Engineer: An arginine on a loop of the target, a LAGLIDADG homing endonuclease domain-containing protein, lies ringed by side chains from a 67-residue minibinder.

The target sequence is: MTTPLLTLTHMDTGVRFYHLNDERAFFEWLARIPCVKSYAGNRENGLVVRLKRRPSQDDLRQLLALCFRYGVDMRQLAKFETDKNQSWFRDSRTYWYRAVFGSARSRH

The starting binder is: LREIVLRVFEEVMRRSPGVFEMLRERMEQARASGDPNDIALAQWTYDASMNSIADEFLDMLDEALAQ

Folding the sequences together gives this model.
Amino acid sequence: MTTPLLTLTHMDTGVRFYHLNDERAFFEWLARIPCVKSYAGNRENGLVVRLKRRPSQDDLRQLLALCFRYGVDMRQLAKFETDKNQSWFRDSRTYWYRAVFGSARSRH
Amino acid sequence: LREIVLRVFEEVMRRSPGVFEMLRERMEQARASGDPNDIALAQWTYDASMNSIADEFLDMLDEALAQ
């Protein structure tokens, strides 16, 4: 019923682009993820990503990798946990675990 | 205190050469396009990158003051 959204505010992300192609690569990857319908900038909400549907397993793995590689706040990805993906998605040994499921961001 | 702050600022600037120029160029391109969505994306890019730099500055300052 409700179309899922991801809102990535500039205040909650550590992403830094070093070149125009760096930014282009980020958005090109984001747009290639099959579950992604569109994205737009919003001064109040930051980057808003609209999804066509809930992510498949591969879609979620792409979102995890993209956000982790670029330092984008990953906490909103936690809402894509299901009973079927819990065993791998919530595995505390993964590279994304703290970024997705951990407590509030530390500056250390 | 002022010397420490200036030293940290100079180091932050040295670590990210060209980033401010790139951010300015990106924003100029977006404004020239007249596309409100691209302007908003360029603004997000600017704000995110500046926040990252500010976080780095604050982390380095905290470390320097602890010495």
């Amino acid at each position: 019923m409700t179309t899922p959204l991801l809102t990535l505010t500039h205040m909650d992300t550590g992403v830094r682009f070093y070149h125009l192609n760096d930014e282009r690569a980020f958005f090109e990857w984001l747009a290639r993820i099959p579950c992604v319908k569109s994205y737009a900038g919003n001064r109040e909400n930051g980057l808003v990503v609209r999804l066509k549907r809930r992510p498949s397993q591969d879609d979620l793995r792409q979102l995890l990798a993209l956000c982790f590689r670029y330092g984008v706040d990953m906490r909103q990805l936690a809402k894509f946990e299901t009973d079927k993906n819990q065993s791998w998605f919530r595995d505390s040994r993964t590279y994304w675990y703290r970024a997705v499921f951990g407590s509030a961001r530390s500056r250390h | 205190l002022r010397e420490i702050v200036l030293r940290v600022f100079e180091e932050v600037m040295r670590r990210s050469p060209g980033v401010f120029e790139m951010l300015r160029e990106r924003m100029e391109q977006a404004r020239a396009s007249g596309d409100p969505n691209d302007i908003a994306l360029a603004q997000w890019t600017y704000d995110a990158s500046m926040n990252s730099i500010a976080d780095e500055f604050l982390d380095m300052l905290d470390e320097a003051l602890a010495q």

Analyst: That is target R16. All structures and binding changes here are a computational model's predictions, not observations.

Engineer: The first step is N37T+E56W, in binder helix 3. N37 touches target A40 and hydrogen-bonds to the G41 backbone, while E56 forms a salt bridge with target R16. What happens?

Analyst: Predicted affinity decreases, so the start remains the current lead. The variant cannot be placed reliably, and losing either polar contact could be responsible.

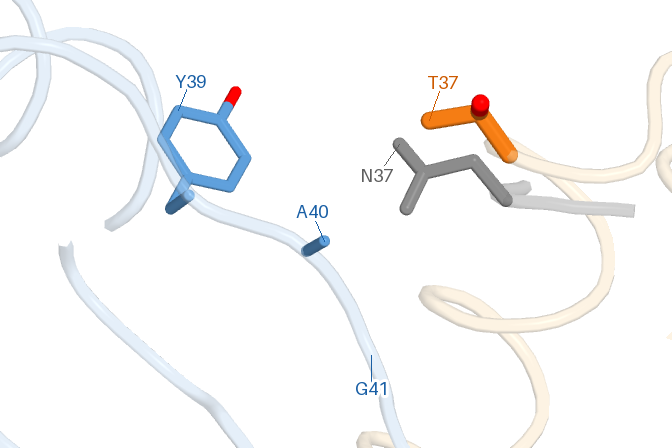
N37T near target Y39, A40 and G41, with the old side chain gray, the new one orange and target residues blue. Here and below, any dashes link polar atoms that lie close in one sampled model; the text counts only contacts that most of the models share.

Engineer: What about R26K+A48V? R26, in helix 2, rests against target L20 and salt-bridges to E23. A48, in helix 3, touches target H10.

Analyst: Predicted affinity is about the same, and neither change is kept. Lysine preserves the salt bridge, probably because it is also positive. V48 adds contacts with target T13 and V15, without net benefit.

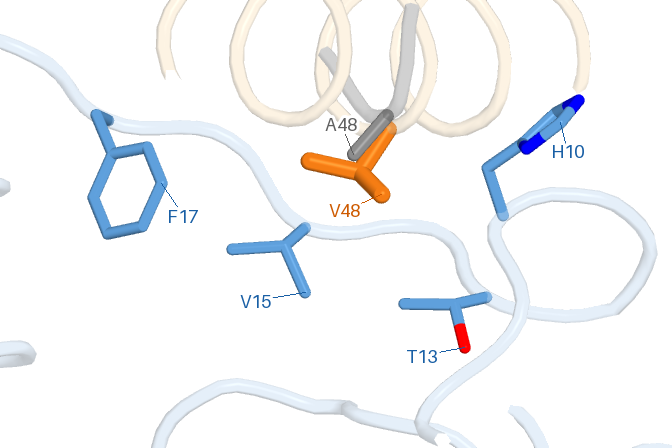
A48V with target H10, T13, V15 and F17.

Engineer: And S16N? This binder loop serine hydrogen-bonds to target R16.

Analyst: Predicted affinity increases, making this the current lead. Asparagine also bonds to R16, and binder E25 loses contact with target L20, so the contacts leave the gain unexplained.

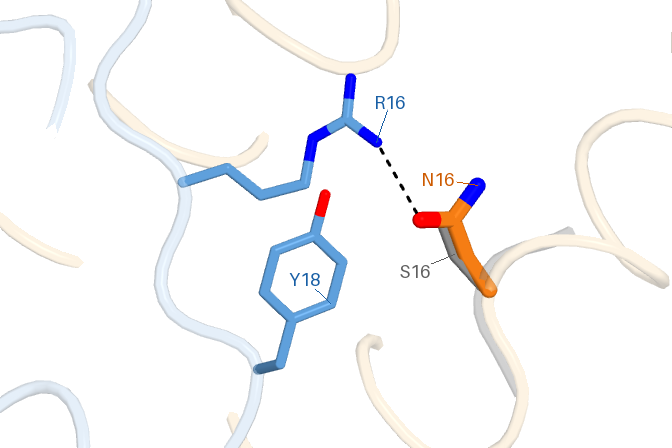
S16N with target R16 and Y18.

Engineer: How does R26M fare, replacing the arginine against target L20 and E23?

Analyst: It is predicted to bind much more weakly. No dependable bound structure emerges, but an uncharged methionine presumably forfeits the attraction to E23.

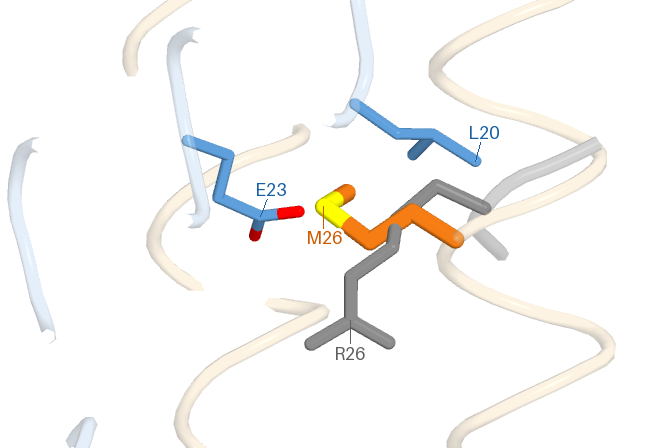
R26M with target L20 and E23.

Engineer: Next is V19I+S49N. V19, in helix 2, touches target Y18. S49, in helix 3, touches target R16 and hydrogen-bonds to the V15 and F17 backbones.

Analyst: Predicted affinity is much higher, and both changes enter the current lead. I19 also reaches target R16, while N49 keeps only the F17 bond. Binder W44 gains target V72, and binder S52 gains a bond to the target V15 backbone, suggesting that the helix settles differently.

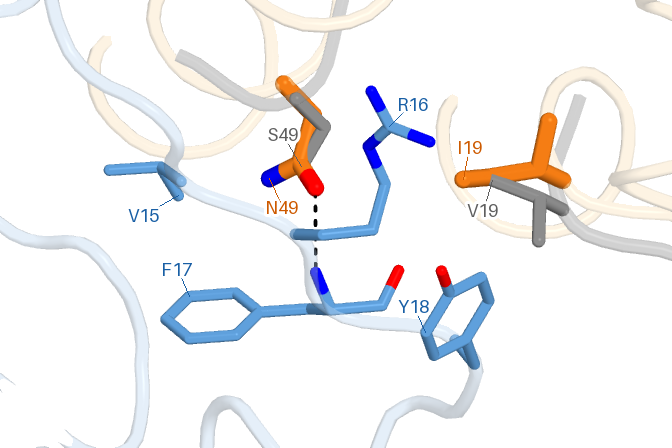
V19I+S49N with target V15, R16, F17 and Y18.

Engineer: What if N49S restores the serine, replacing the asparagine bonded to the target F17 backbone?

Analyst: Predicted affinity decreases sharply. Serine keeps that bond, but those new W44 and S52 contacts disappear. Asparagine seems to help by positioning its neighbours.

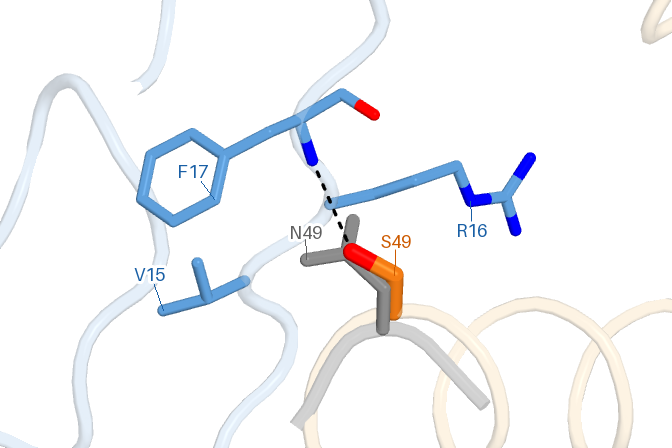
N49S with target V15, R16 and F17.

Engineer: And the other reversal, I19V? The isoleucine lies against target R16 and Y18.

Analyst: Predicted affinity is essentially unchanged, and I19 stays. Valine loses the R16 contact, which apparently matters little, so S49N accounts for the pair's gain.

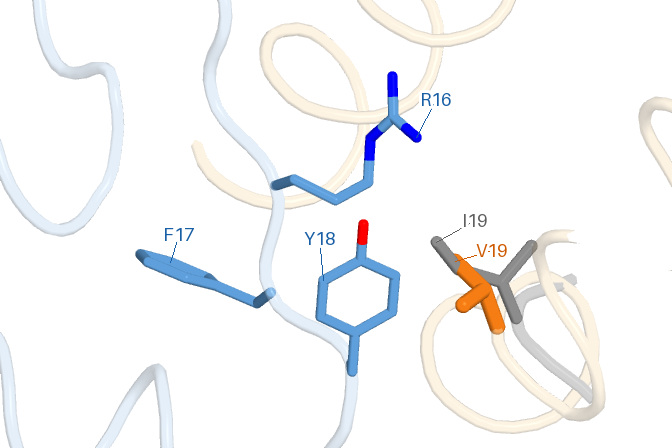
I19V with target R16, F17 and Y18.

Engineer: R26Y puts a ring where arginine meets target L20 and pairs with E23. What follows?

Analyst: Predicted affinity is much lower. Tyrosine touches both and hydrogen-bonds to E23, but the salt bridge goes, as does binder T45's bond to E23. A neutral donor seems a poor substitute for a charge.

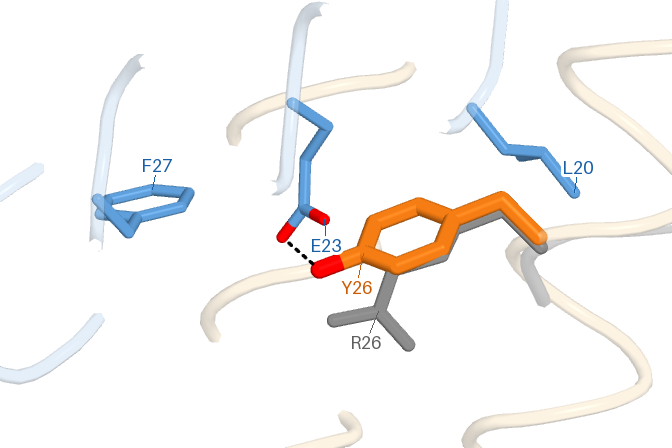
R26Y with target L20, E23 and F27.

Engineer: Then I19E+S52G? I19 touches target R16 and Y18. S52, in helix 3, sits against target G14 and V15 and hydrogen-bonds to V15 and R16.

Analyst: The pair is predicted to bind more weakly. E19 gains a salt bridge to target R16, while G52 keeps only its backbone bond to that residue. Losing the hydroxyl may be costly, though neither change is isolated.

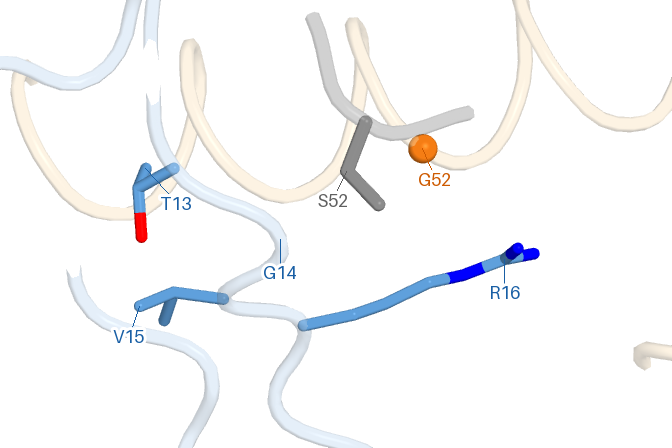
S52G with target T13, G14, V15 and R16.

Engineer: Consider R26N+W44I. R26 pairs with target E23. W44, in helix 3, nestles among target F17, F26, F27, G46, L47 and V72, and hydrogen-bonds to the L8 backbone.

Analyst: Predicted affinity decreases greatly, and the bound arrangement is uncertain. The missing charge, the missing ring or both could explain it.

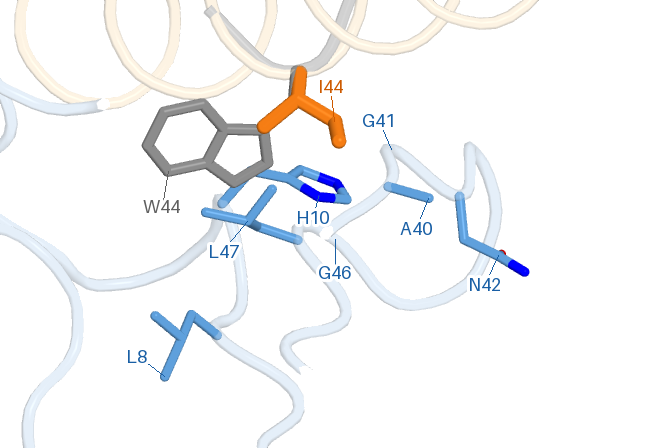
W44I laid onto the earlier design's pose, with target residues including L8, H10, G46 and L47.

Engineer: What does S52E do, given the serine's hydrogen bonds to target V15 and R16?

Analyst: The variant is predicted to bind far more weakly. Glutamate finds a salt bridge with target R105 but loses those bonds. It is probably too long to fit closely against the loop.

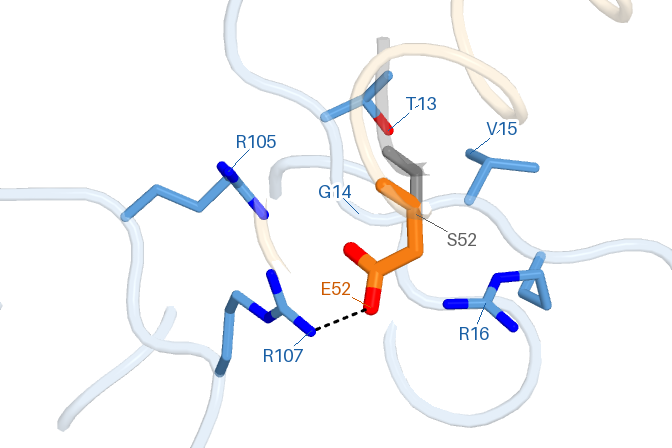
S52E with target G14, V15, R16 and R105 among the residues shown.

Engineer: How about I53K+D55G, in helix 3? I53 leans on target R16, and D55 only grazes target D12 and T13.

Analyst: Predicted affinity is lower. K53 just brushes target Y18, G55 just brushes target R107, and binder N16 and I19 lose R16. Lysine may repel that arginine, or glycine may loosen the helix.

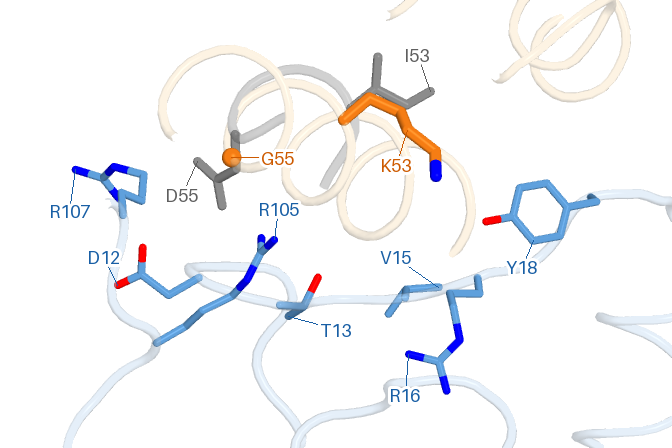
I53K+D55G with target residues including D12, T13, R16, Y18 and R107.

Engineer: And A48K, where alanine now sits against target H10 and V15?

Analyst: Predicted affinity decreases steeply. Lysine forms a salt bridge with target D12, but binder W44 loses its target L8 bond and F26 contact. Since valine was tolerated alongside R26K, lysine's length or charge probably disturbs the tryptophan's seating.

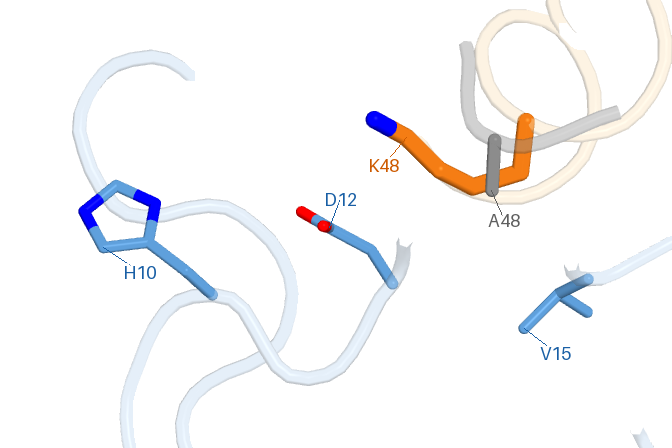
A48K with target H10, D12 and V15.

Engineer: W44V changes the residue that meets the target's phenylalanine cluster and L8 backbone. What is the result?

Analyst: It is predicted to bind more weakly. Valine reaches only target G41 and G46. It cannot supply the ring's hydrogen bond and likely leaves the hydrophobic pocket underfilled.

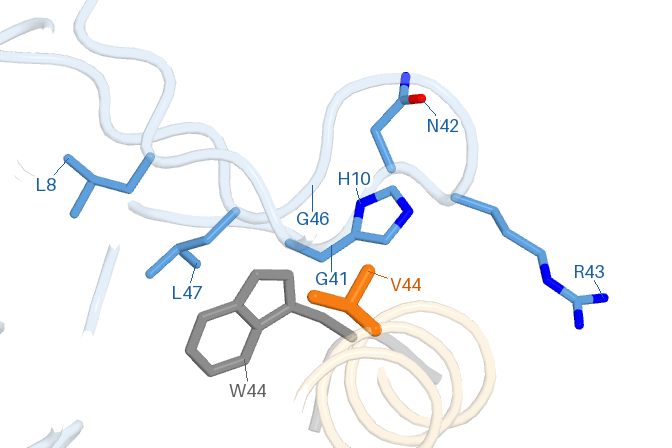
W44V with target residues including L8, G41, G46 and L47.

Engineer: What of R26P, again at the arginine beside target L20 and E23?

Analyst: Predicted affinity is far lower, with no trustworthy placement. Proline removes the charge and may also distort helix 2.

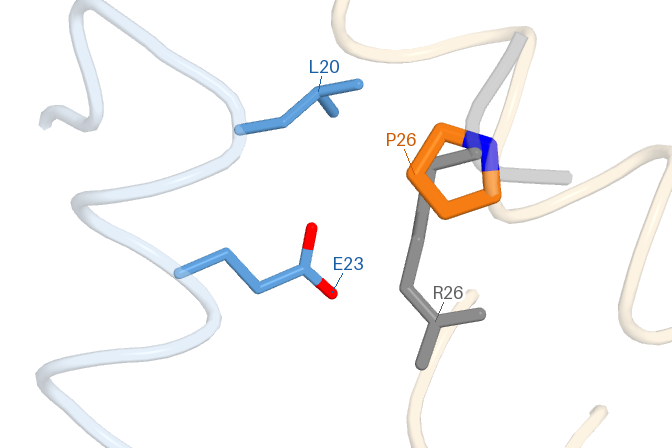
R26P with target L20 and E23.

Engineer: Next comes D55N+D62S, in helix 3. D55 skims target D12 and T13, and D62 has no lasting target contact.

Analyst: This pair is predicted to bind more tightly and joins the current lead. Both positions stay peripheral, while binder W44 gains target V15 and binder S52 bonds to the target G14 backbone. Less negative charge near target D12 might help, but either change could be responsible.

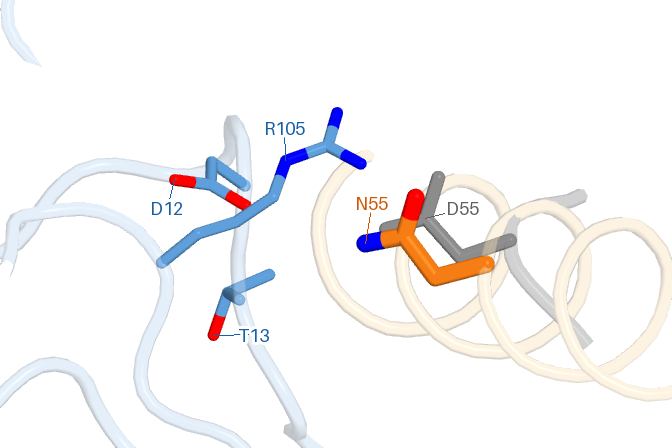
D55N with target D12, T13 and R105.

Engineer: And I53V+E56G? I53 touches target R16, and E56 salt-bridges to it.

Analyst: Predicted affinity decreases. V53 scarcely reaches R16, and G56 makes no consistent contact. A looser hold on the arginine is plausible, though each change's share is unknown.

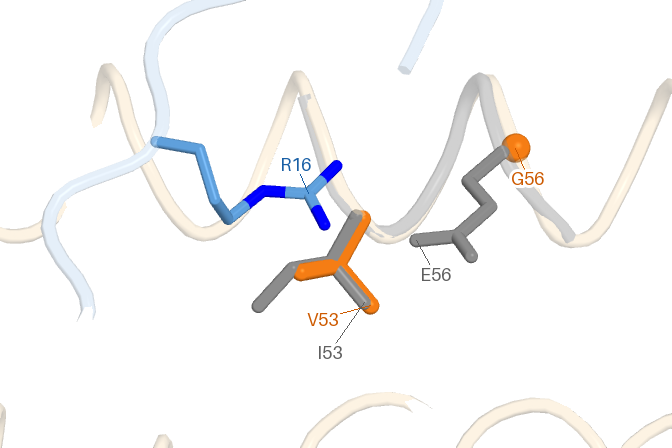
I53V+E56G with target R16.

Engineer: How does S52E fare in the current lead, where serine hydrogen-bonds to target G14, V15 and R16?

Analyst: Predicted affinity is again much lower. Glutamate touches G14 and R16 without those bonds, and binder W44 shifts its hydrogen bond from target L8 to M11. The loop appears to suit a small polar side chain.

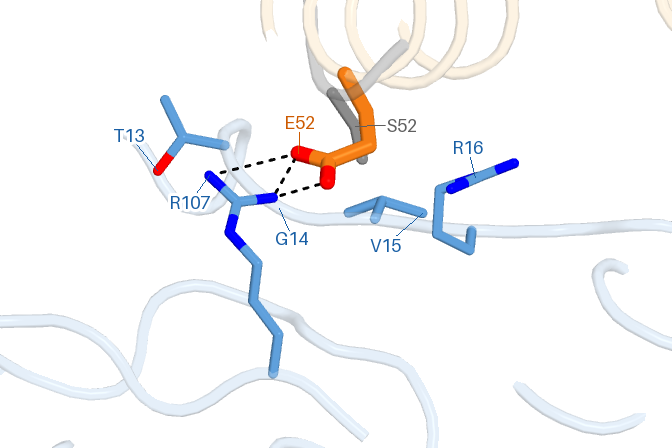
S52E with target T13, G14, V15, R16 and R107.

Engineer: Which design is best overall?

Analyst: The one carrying S16N+V19I+S49N+D55N+D62S. Its interface is confidently modelled, and its predicted affinity is much higher than the start's.

Its sequence is: LREIVLRVFEEVMRRNPGIFEMLRERMEQARASGDPNDIALAQWTYDANMNSIANEFLDMLSEALAQ

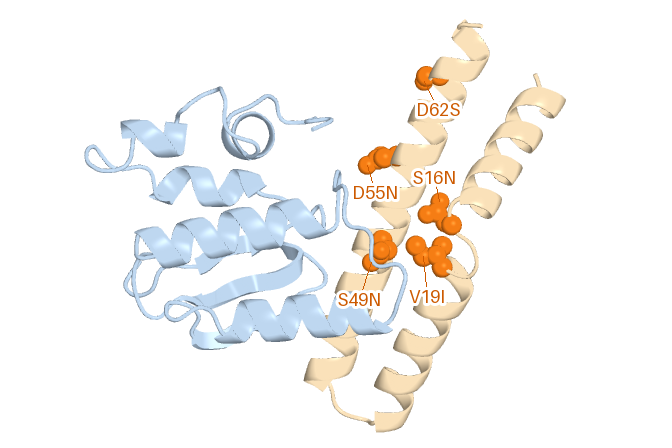
The final complex, with the target pale blue, the binder pale orange and side chains that differ from the start as orange spheres.

Engineer: What does this target want from a binder?

Analyst: The predictions favor tryptophan at binder position 44 to fill the hydrophobic pocket, and a positive side chain at 26 facing target E23. Along the target loop from G14 to F17, they favor asparagine at 49 and serine at 52, with a small residue at 48. Binder N16, I53 and E56 surround target R16 with a hydrogen bond, nonpolar contact and an opposite charge. Position 19 accepts valine or isoleucine, and neutral N55 and S62 are favored as a pair.

They disfavor removing the charge at 26, shrinking 44, and placing long charged side chains at 48 or 52, where even a new salt bridge comes with lost hydrogen bonds and lower predicted affinity.